# A nanobody on the helices and strand of a RelE/StbE toxin

The target is an addiction module toxin of the RelE/StbE family, from Cyanophyceae. The binder, a nanobody, covers a surface made of two parts: a greasy patch where a β-strand meets a helix, and a helical stretch studded with charged residues, both basic and acidic.

Target sequence: MSYQIEFSRRAEKNLKRLSRQDQKRISDKIDTLAQEPRPSGVEKLQGRGEDAYRIRVGMYRVLYEIRDRELVILGVAEKVHWLVK

Starting nanobody sequence: QVQLQESGGGLVQAGGSLRLSCAASGNTSGILSMGWYRQAPGKEREFVASISRVVGEDYADSVKGRFTISRDNAKNTVYLQMNSLKPEDTAVYYCAVSRRTRLTSPGQADYWGQGTQVTVSS

A model of the two together, with the target as the first chain:
């Protein structure tokens, strides 16, 4: 049983700004998360409330939460934004 | 839990056009991708076109430039405008939907329609 994927408005806006190639690469990763939402190597985020995660896709990081049977994509940003902070 | 109803198929001469529609009803929340596959007699079902809420449109190479997929979110309906039709486009066209962000392989489809026949005469 896979998780239902949901997108925040922020995540939708983040993805729309990317090249089509990057959109497809990130989308493929999100689809795999719906079947395995806590893959090996995923980073659980502190202070984000319960069950929030960040995963790498190339130069990007995908921020998401797991709720019941939902995988909620909260944002997509370049690695540099998270590394500098 | 999702029902798909295709319409718009029929008989058309080569060079003509048809517009297919597929309306989704039932538990349609969470559907991110909608698309069309086709199957000619004696052949495997093949991808035609899909539209994703995230990545937009994808087309099979054999239909690029001739077919256009679009979606009416308010009606949960996907359309396939087929122009410059050729006899090799003759097939049963199946609507498919997915809760995934991509729908370019049959394994990604969660629900299938019953199909609508498109026949292109030479």
């Amino acid at each position: 049983m896979s998780y239902q994927i949901e997108f925040s408005r922020r995540a939708e806006k983040n993805l729309k700004r990317l090249s089509r190639q990057d959109q497809k690469r990130i989308s493929d990763k999100i689809d795999t998360l719906a079947q395995e939402p806590r893959p090996s190597g995923v980073e659980k985020l502190q202070g984000r409330g319960e069950d929030a995660y960040r995963i790498r896709v190339g130069m990007y990081r995908v921020l998401y939460e797991i709720r019941d049977r939902e995988l909620v994509i909260l944002g997509v940003a370049e690695k540099v934004h998270w590394l500098v902070k | 839990q999702v029902q798909l109803q295709e319409s718009g198929g029929g008989l058309v001469q080569a060079g003509g056009s048809l517009r297919l529609s597929c309306a989704a009803s039932g538990n349609t929340s969470g559907i991110l991708s909608m698309g069309w596959y086709r199957q000619a007699p004696g052949k495997e079902r093949e991808f035609v076109a899909s539209i994703s809420r995230v990545v937009g449109e994808d087309y099979a190479d054999s239909v690029k430039g001739r077919f256009t997929i679009s979606r009416d979110n308010a009606k949960n309906t996907v359309y396939l405008q087929m122009n410059s039709l050729k006899p090799e486009d003759t097939a049963v066209y199946y609507c498919a939907v997915s809760r995934r962000t991509r729908l370019t392989s049959p394994g990604q489809a969660d629900y299938w329609g019953q199909g609508t026949q498109v026949t292109v005469s030479s």

Residues are numbered sequentially along each chain as shown. Every structure here is a computer prediction, and each verdict on binding was scored from those modelled interfaces, not measured in a laboratory. Whether any of these designs really binds is unknown.

On the target, Ile5 and Phe7 lie in the strand and Leu15 in a helix; together they form the greasy patch. Arg20, Gln23, Lys24, Ser27, Asp28 and Asp31 supply the polar, charged helical side. In the starting model, the binder's Leu32 in CDR1 sat against Ile5, and Val54 in CDR2 against Phe7 and Leu15. Asp58, also in CDR2, formed salt bridges with Arg20 and Lys24. In CDR3, Thr101 and Arg102 reached Ser27, Asp31 and their neighbours.

## Position 99, at the start of the CDR3 contacts

Looking at R99F, the predicted binding verdict was neutral, so the starting design remained the best design so far. The binder's Arg99 made only marginal contact with the target's Ile5, and Phe99 did the same. Elsewhere, the backbone of the binder's Arg53 gained a hydrogen bond to the target's Lys16. With so little contact at stake, exchanging a charged chain for an aromatic one probably had little to act on.

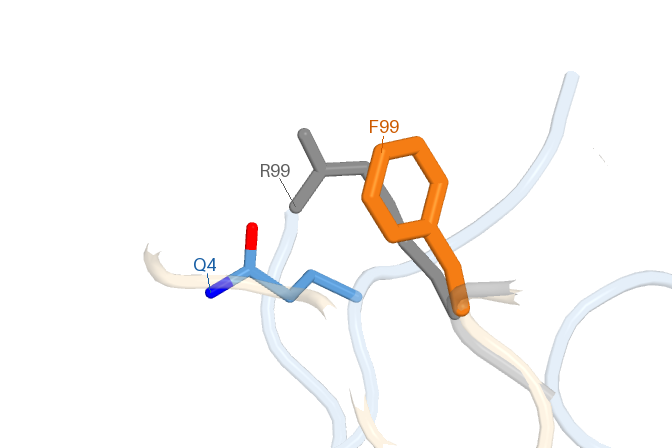
R99F in close-up, with the old side chain in gray, the new one in orange and the target's Gln4 in blue. Only one of the repeated predictions is pictured each time, with dashes for its possible hydrogen bonds; only those that persist from model to model count as bonds in the text.

In the R99L variant, the predicted bond with the target was about as strong as in the best design so far, which still had Arg99 and was kept. Leu99 also made only slight contact with the target's Ile5. Leucine is greasy but not aromatic, so the modelled interface seems indifferent to both charge and ring here.

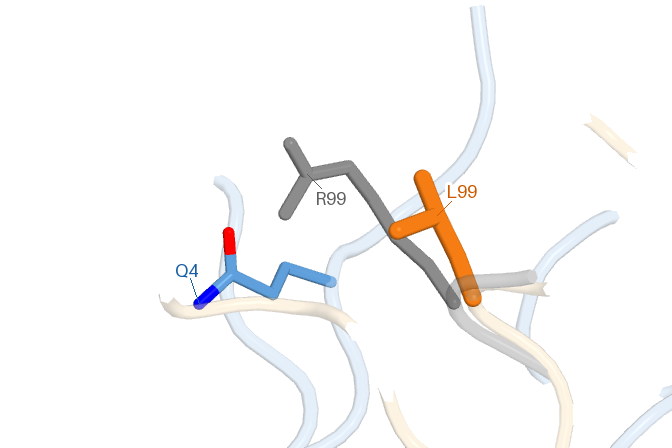
R99L in close-up, with the target's Gln4.

## The CDR2 loop and Thr101

The next design paired two neighbouring CDR2 mutations, E57F and D58E. Its predicted interaction with the target was essentially unaffected, and neither mutation was carried forward. Glu57 had held the target's Arg20 through a backbone hydrogen bond, and Phe57 kept it. Asp58 had formed salt bridges with Arg20 and Lys24; Glu58 made only slight contact with them. In return, the binder's Leu32 gained contact with the target's Phe7, and Thr101 gained a hydrogen bond to Ser27. Those gains may have offset the lost salt bridges.

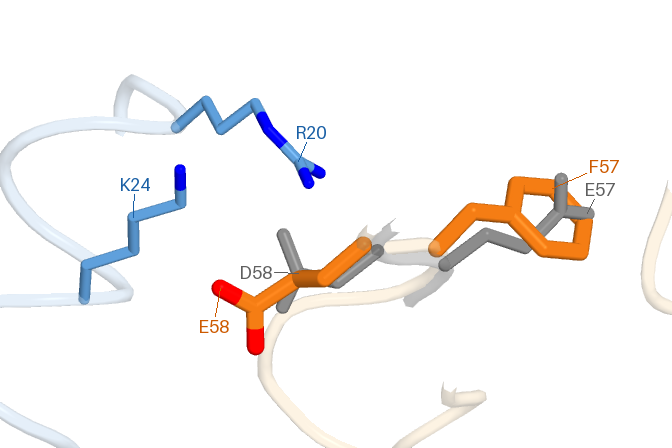
E57F and D58E in close-up, with the target's Arg20 and Lys24.

Looking at V54I together with T101I, the predicted verdict was favorable, and this became the best design so far. In CDR2, Val54 had rested on the target's Phe7 and Leu15; Ile54 rested on Phe7 and Glu12. In CDR3, Thr101 had touched Phe7 and Asp31, with side-chain hydrogen bonds to Asp31 and to the backbone of Ser27. Ile101 gave up those side-chain bonds but kept its backbone bond to Asp31, and its contacts spread over Phe7, Ser27, Ile30 and Asp31. The backbone of the binder's Gly30 also gained a hydrogen bond to the target's Gln4. Larger greasy side chains probably suit the patch around Phe7, though the two mutations cannot be credited separately.

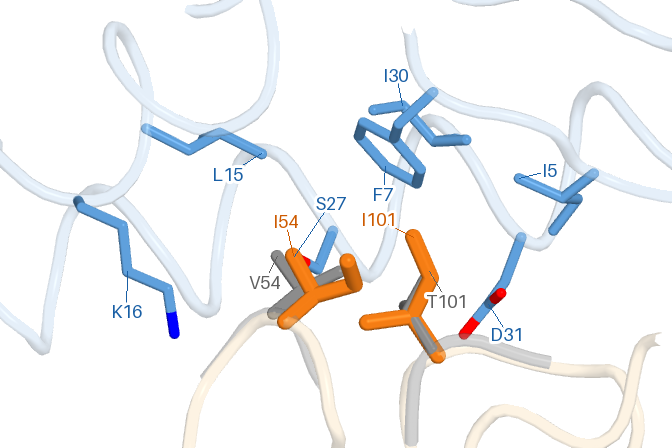
V54I and T101I in close-up, with the target's Ile5, Phe7, Leu15, Lys16, Ser27, Ile30 and Asp31.

## Gly30 and Leu32 in CDR1, and position 100 in CDR3

In the G30L and R53Y variant, the bond with the target was predicted to be far weaker than in the best design so far, and both mutations were dropped. Before the change, the backbone of Gly30 held the target's Gln4, and Arg53 in CDR2 formed a salt bridge with Glu12. The variant's model gave no trustworthy placement on the target, so its new contacts cannot be read. Tyrosine carries no positive charge to pair with Glu12, which may have contributed, but the added bulk at position 30 could matter as well.

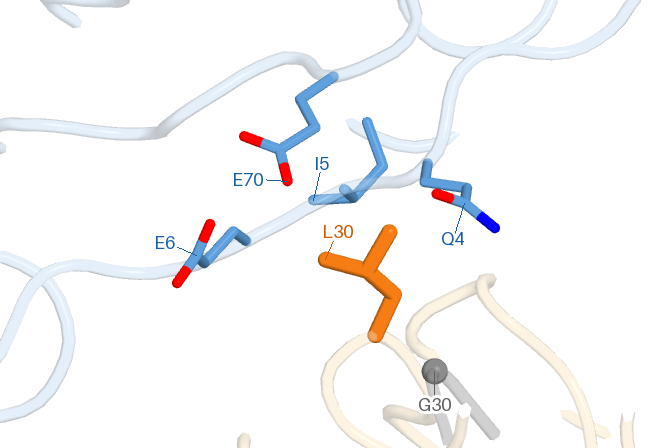
G30L in close-up, with the target's Gln4, Ile5, Glu6 and Glu70.

With R100H, the predicted interaction between target and binder suffered, and Arg100 stayed in place. This CDR3 residue lay against the target's Asp31, and so did His100. The contacts therefore do not explain the loss.

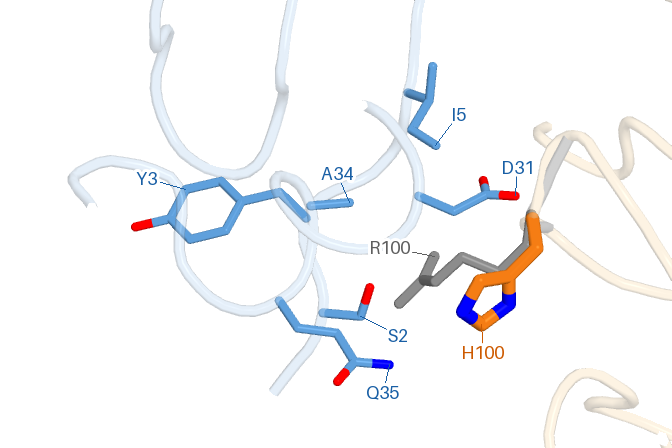
R100H in close-up, with the target's Ser2, Tyr3, Ile5, Asp31, Ala34 and Gln35.

Looking at R100L, the predicted verdict was favorable, and Leu100 joined the best design so far. Leucine rested on Asp31 just as arginine had. A positive charge beside this acid thus seems unnecessary in the model, but the contacts do not show why leucine fared better than arginine or histidine.

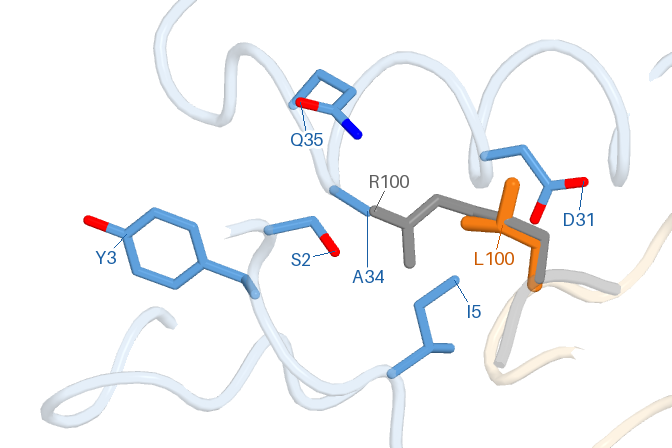
R100L in close-up, with the target's Ser2, Tyr3, Ile5, Asp31, Ala34 and Gln35.

In the variant with G30Y and L100P, the predicted bond was far weaker than in the best design so far, which was left unchanged. Gly30 had been holding the target's Gln4 through its backbone, and Leu100 had been resting on Asp31. Once again the model offered no reliable pose from which to read new contacts. Tyrosine is much bulkier than glycine, and proline is rigid; either could have disturbed the fit, and this design cannot tell them apart.

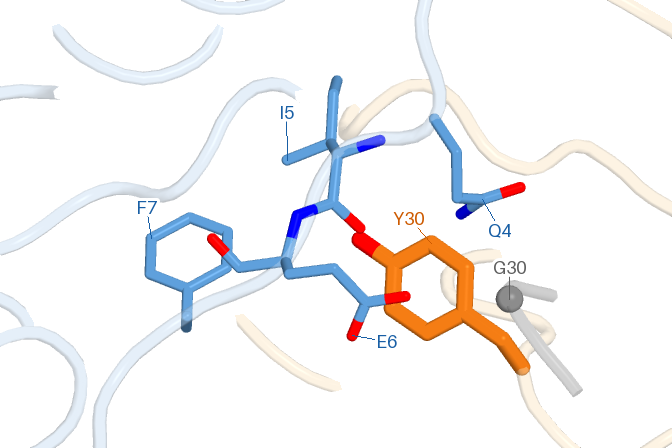
G30Y in close-up, with the variant laid onto the earlier design's pose, beside the target's Gln4, Ile5, Glu6 and Phe7.

The next design combined L32A in CDR1 with I101S in CDR3. Its predicted interaction with the target suffered badly, and both original residues were retained. Leu32 had sat on Ile5, whereas Ala32 had no lasting contact with the target. Ile101 had covered Phe7, Ser27, Ile30 and Asp31; Ser101 rested only on Phe7. Its side chain did hydrogen-bond to Asp31 and to the backbone of Ser27, and its own backbone still held Asp31. The binder's Arg102 also lost its side-chain bond to the backbone of Lys24. The new polar bonds probably did not make up for the lost greasy contact.

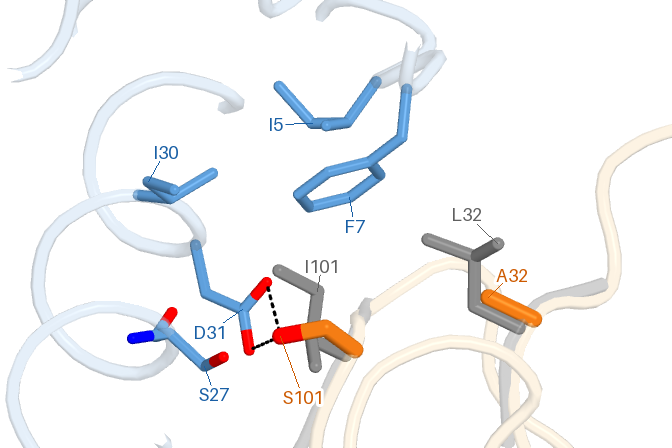
L32A and I101S in close-up, with the target's Ile5, Phe7, Ser27, Ile30 and Asp31.

## CDR2 along the charged helix

Looking at V55A with D110A, the predicted verdict was favorable, and the pair was carried into the best design so far. In CDR2, Val55 had touched the target's Gln23, while the smaller Ala55 lay against Lys24. In CDR3, position 110 had no stable contact with the target either before or after. The backbone bond from the binder's Glu57 to Arg20 disappeared. These modest shifts do not clearly explain the gain, nor do they show which mutation brought it.

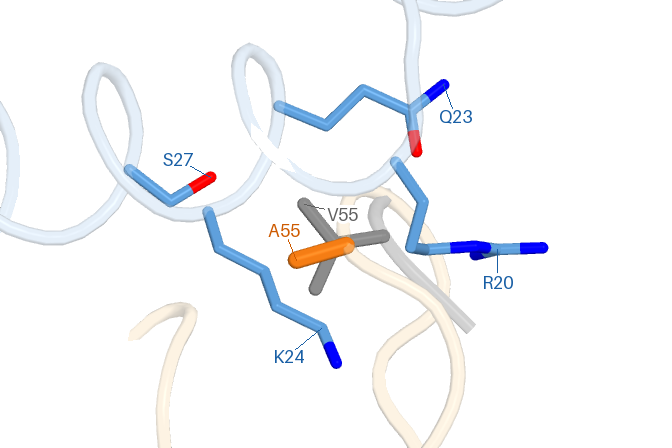
V55A in close-up, with the target's Arg20, Gln23, Lys24 and Ser27.

In the E57V variant, the bond with the target was predicted to be about as strong as in the best design so far, and Glu57 was kept. In that design, the backbone of Glu57 was hydrogen-bonded to Lys24, and Val57 preserved the bond. Because the backbone makes this contact, the side chain probably has freedom to vary.

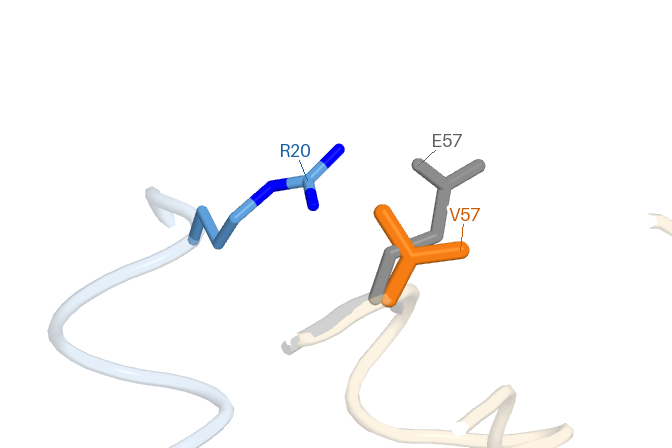
E57V in close-up, with the target's Arg20.

G56D and D58S came next, as a pair. The interaction with the target was predicted to suffer, so neither was adopted. Gly56 had only grazed Arg20, whereas Asp56 formed a salt bridge with it, touched Gln23 and made a backbone hydrogen bond to Gln23. Glu57 gained a salt bridge and a backbone bond to Arg20, and the backbone of Arg53 gained a bond to Lys16. Around Lys24, however, much was lost: the salt bridge from Asp58, the contact from Ala55, the backbone bond from Glu57 and the side-chain bond from Arg102 to the lysine's backbone. The new attractions at Arg20 may not have compensated for these losses.

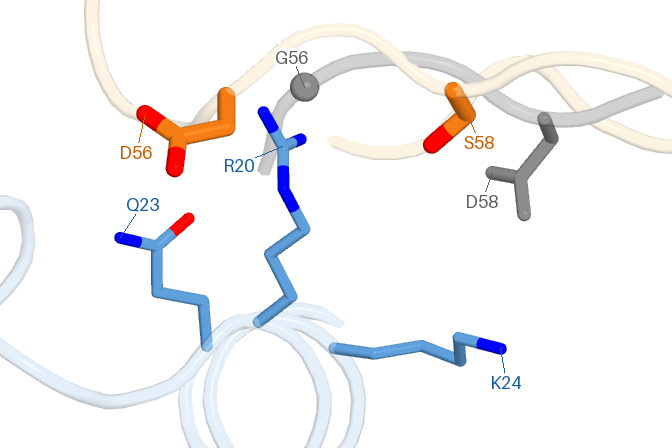
G56D and D58S in close-up, with the target's Arg20, Gln23 and Lys24.

Looking at I54W with R99S, the predicted verdict was unfavorable, and Ile54 and Arg99 stayed. Trp54 touched Phe7, Glu12 and Leu15, more of the target than Ile54, which met only Phe7 and Leu15. Position 99 kept its slight contact with Gln4 and Ile5, and Ile101 gained contact with Ile5. Meanwhile, the binder's Arg102 lost its side-chain bond to the backbone of Lys24 and ended near that residue's like charge. Tryptophan's bulk may have disturbed its surroundings, although the paired mutation leaves this open.

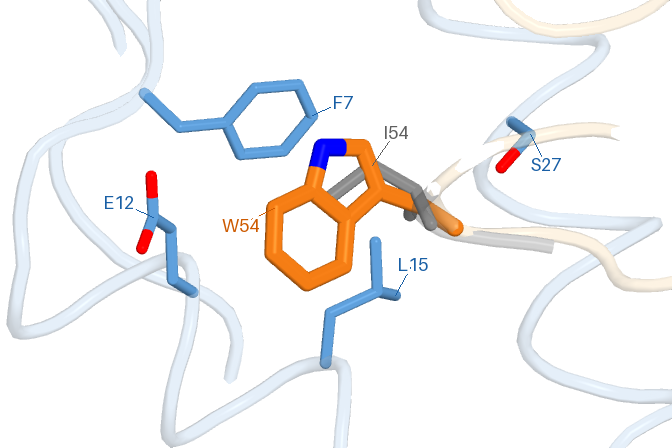
I54W in close-up, with the target's Phe7, Glu12, Leu15 and Ser27.

## Leu32, Asp58 and their partners in CDR3

In the variant with L32R and R102L, the bond with the target was predicted to be far weaker than in the best design so far, and both mutations were set aside. Arg32 made a side-chain hydrogen bond to the backbone of Ile5 and touched Phe7, replacing leucine's contact with Ile5. Arg102 had formed a salt bridge with Asp28, a backbone bond to Asp31 and a side-chain bond to the backbone of Lys24; Leu102 merely rested on Gln23 and Lys24. Ala55 and Glu57 also lost their hold on Lys24, and Ile101 its contact with Asp31. Leucine has no charge to offer Asp28, a likely part of the loss.

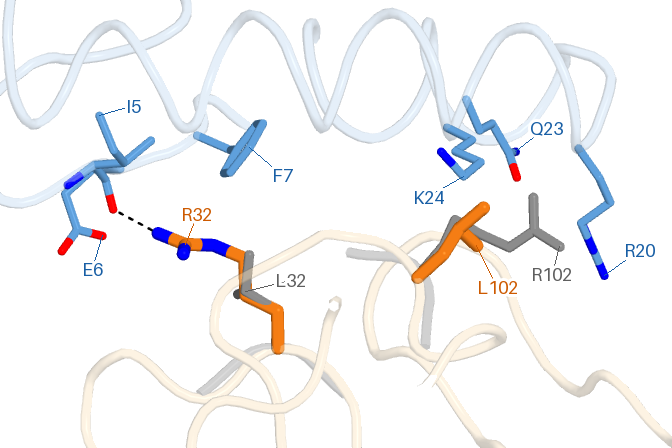
L32R and R102L in close-up, with the old binder laid onto the new pose, beside the target's Ile5, Glu6, Phe7, Arg20, Gln23 and Lys24.

The D58Q and L100T design followed. Its interaction with the target was predicted to suffer severely, and the best design so far stood. Asp58 had formed a salt bridge with Lys24, while Gln58 had no stable contact. Thr100 still rested on Asp31, as Leu100 had. The contacts of Ala55, the Glu57 backbone and the Arg102 side chain with Lys24 also vanished. Glutamine is uncharged and cannot replace the salt bridge, which may account for some of the damage.

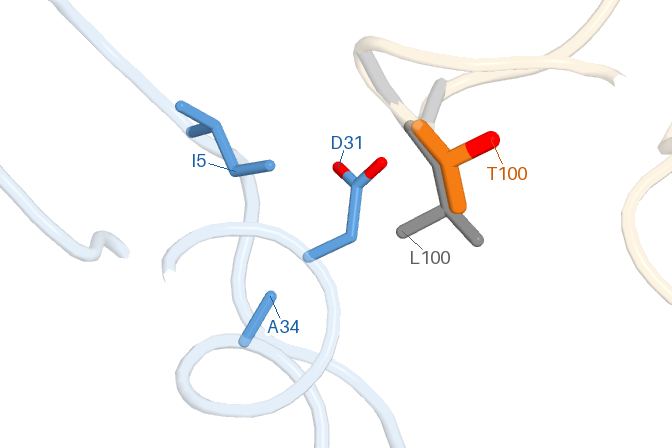
L100T in close-up, with the target's Ile5, Asp31 and Ala34.

Looking at T28I in CDR1, the predicted verdict was neutral, and Thr28 was retained. Neither residue had a stable contact with the target, which probably explains why the change mattered so little.

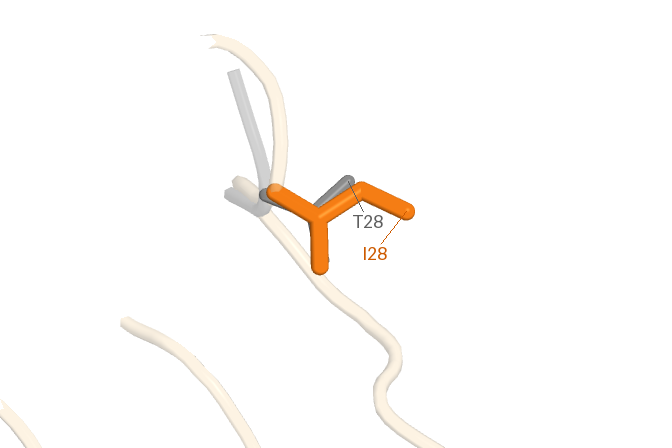
T28I in close-up, with no target residue near enough to be drawn.

## The final design

The overall best was the design carrying V54I, V55A, R100L, T101I and D110A, predicted to bind far better than the start.

Final nanobody sequence: QVQLQESGGGLVQAGGSLRLSCAASGNTSGILSMGWYRQAPGKEREFVASISRIAGEDYADSVKGRFTISRDNAKNTVYLQMNSLKPEDTAVYYCAVSRLIRLTSPGQAAYWGQGTQVTVSS

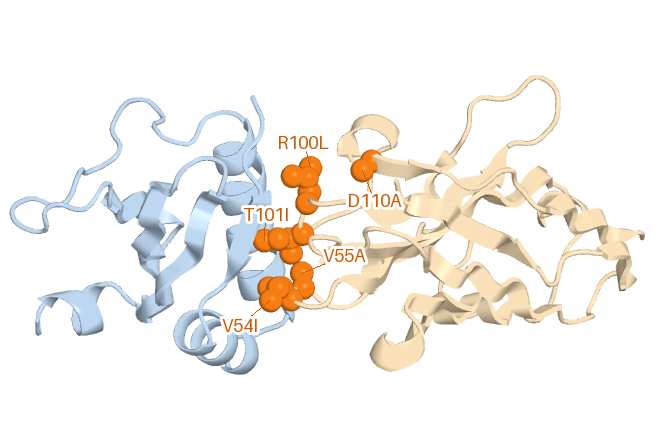
The whole final complex, with the target in pale blue, the binder in pale orange and the side chains that differ from the start as orange spheres.

## What this target wants from a binder

The predictions favor greasy side chains over the target's Ile5, Phe7, Leu15 and Ile30. Leucine at binder position 32 and isoleucine at 54 and 101 filled that role. Replacing Leu32 with alanine or arginine accompanied large predicted losses, as did returning a small polar residue to 101, but always alongside another mutation. Tryptophan at 54 also fared worse in a pair, so more contact is not necessarily better.

Beside the charged helix, they favor matching charges: Arg53 for Glu12, Asp58 for Lys24 and Arg102 for Asp28. Uncharged replacements at all three appeared only in weaker pairs, so their separate costs are unknown. Glutamate at 58 was tolerated alongside E57F in the starting background. An added acid at 56 did not rescue the loss of Asp58.

At 100, leucine was predicted to be better than arginine, and histidine worse than arginine, each tested alone. Threonine and proline there appeared only in much weaker pairs. Glycine is the cautious choice at 30, since both bulky replacements came in failed pairs. Alanine at 55 looks suitable, though its benefit cannot be separated from that of D110A. Positions 28, 57 and 99 seem more forgiving, and are less promising places to seek a large predicted gain.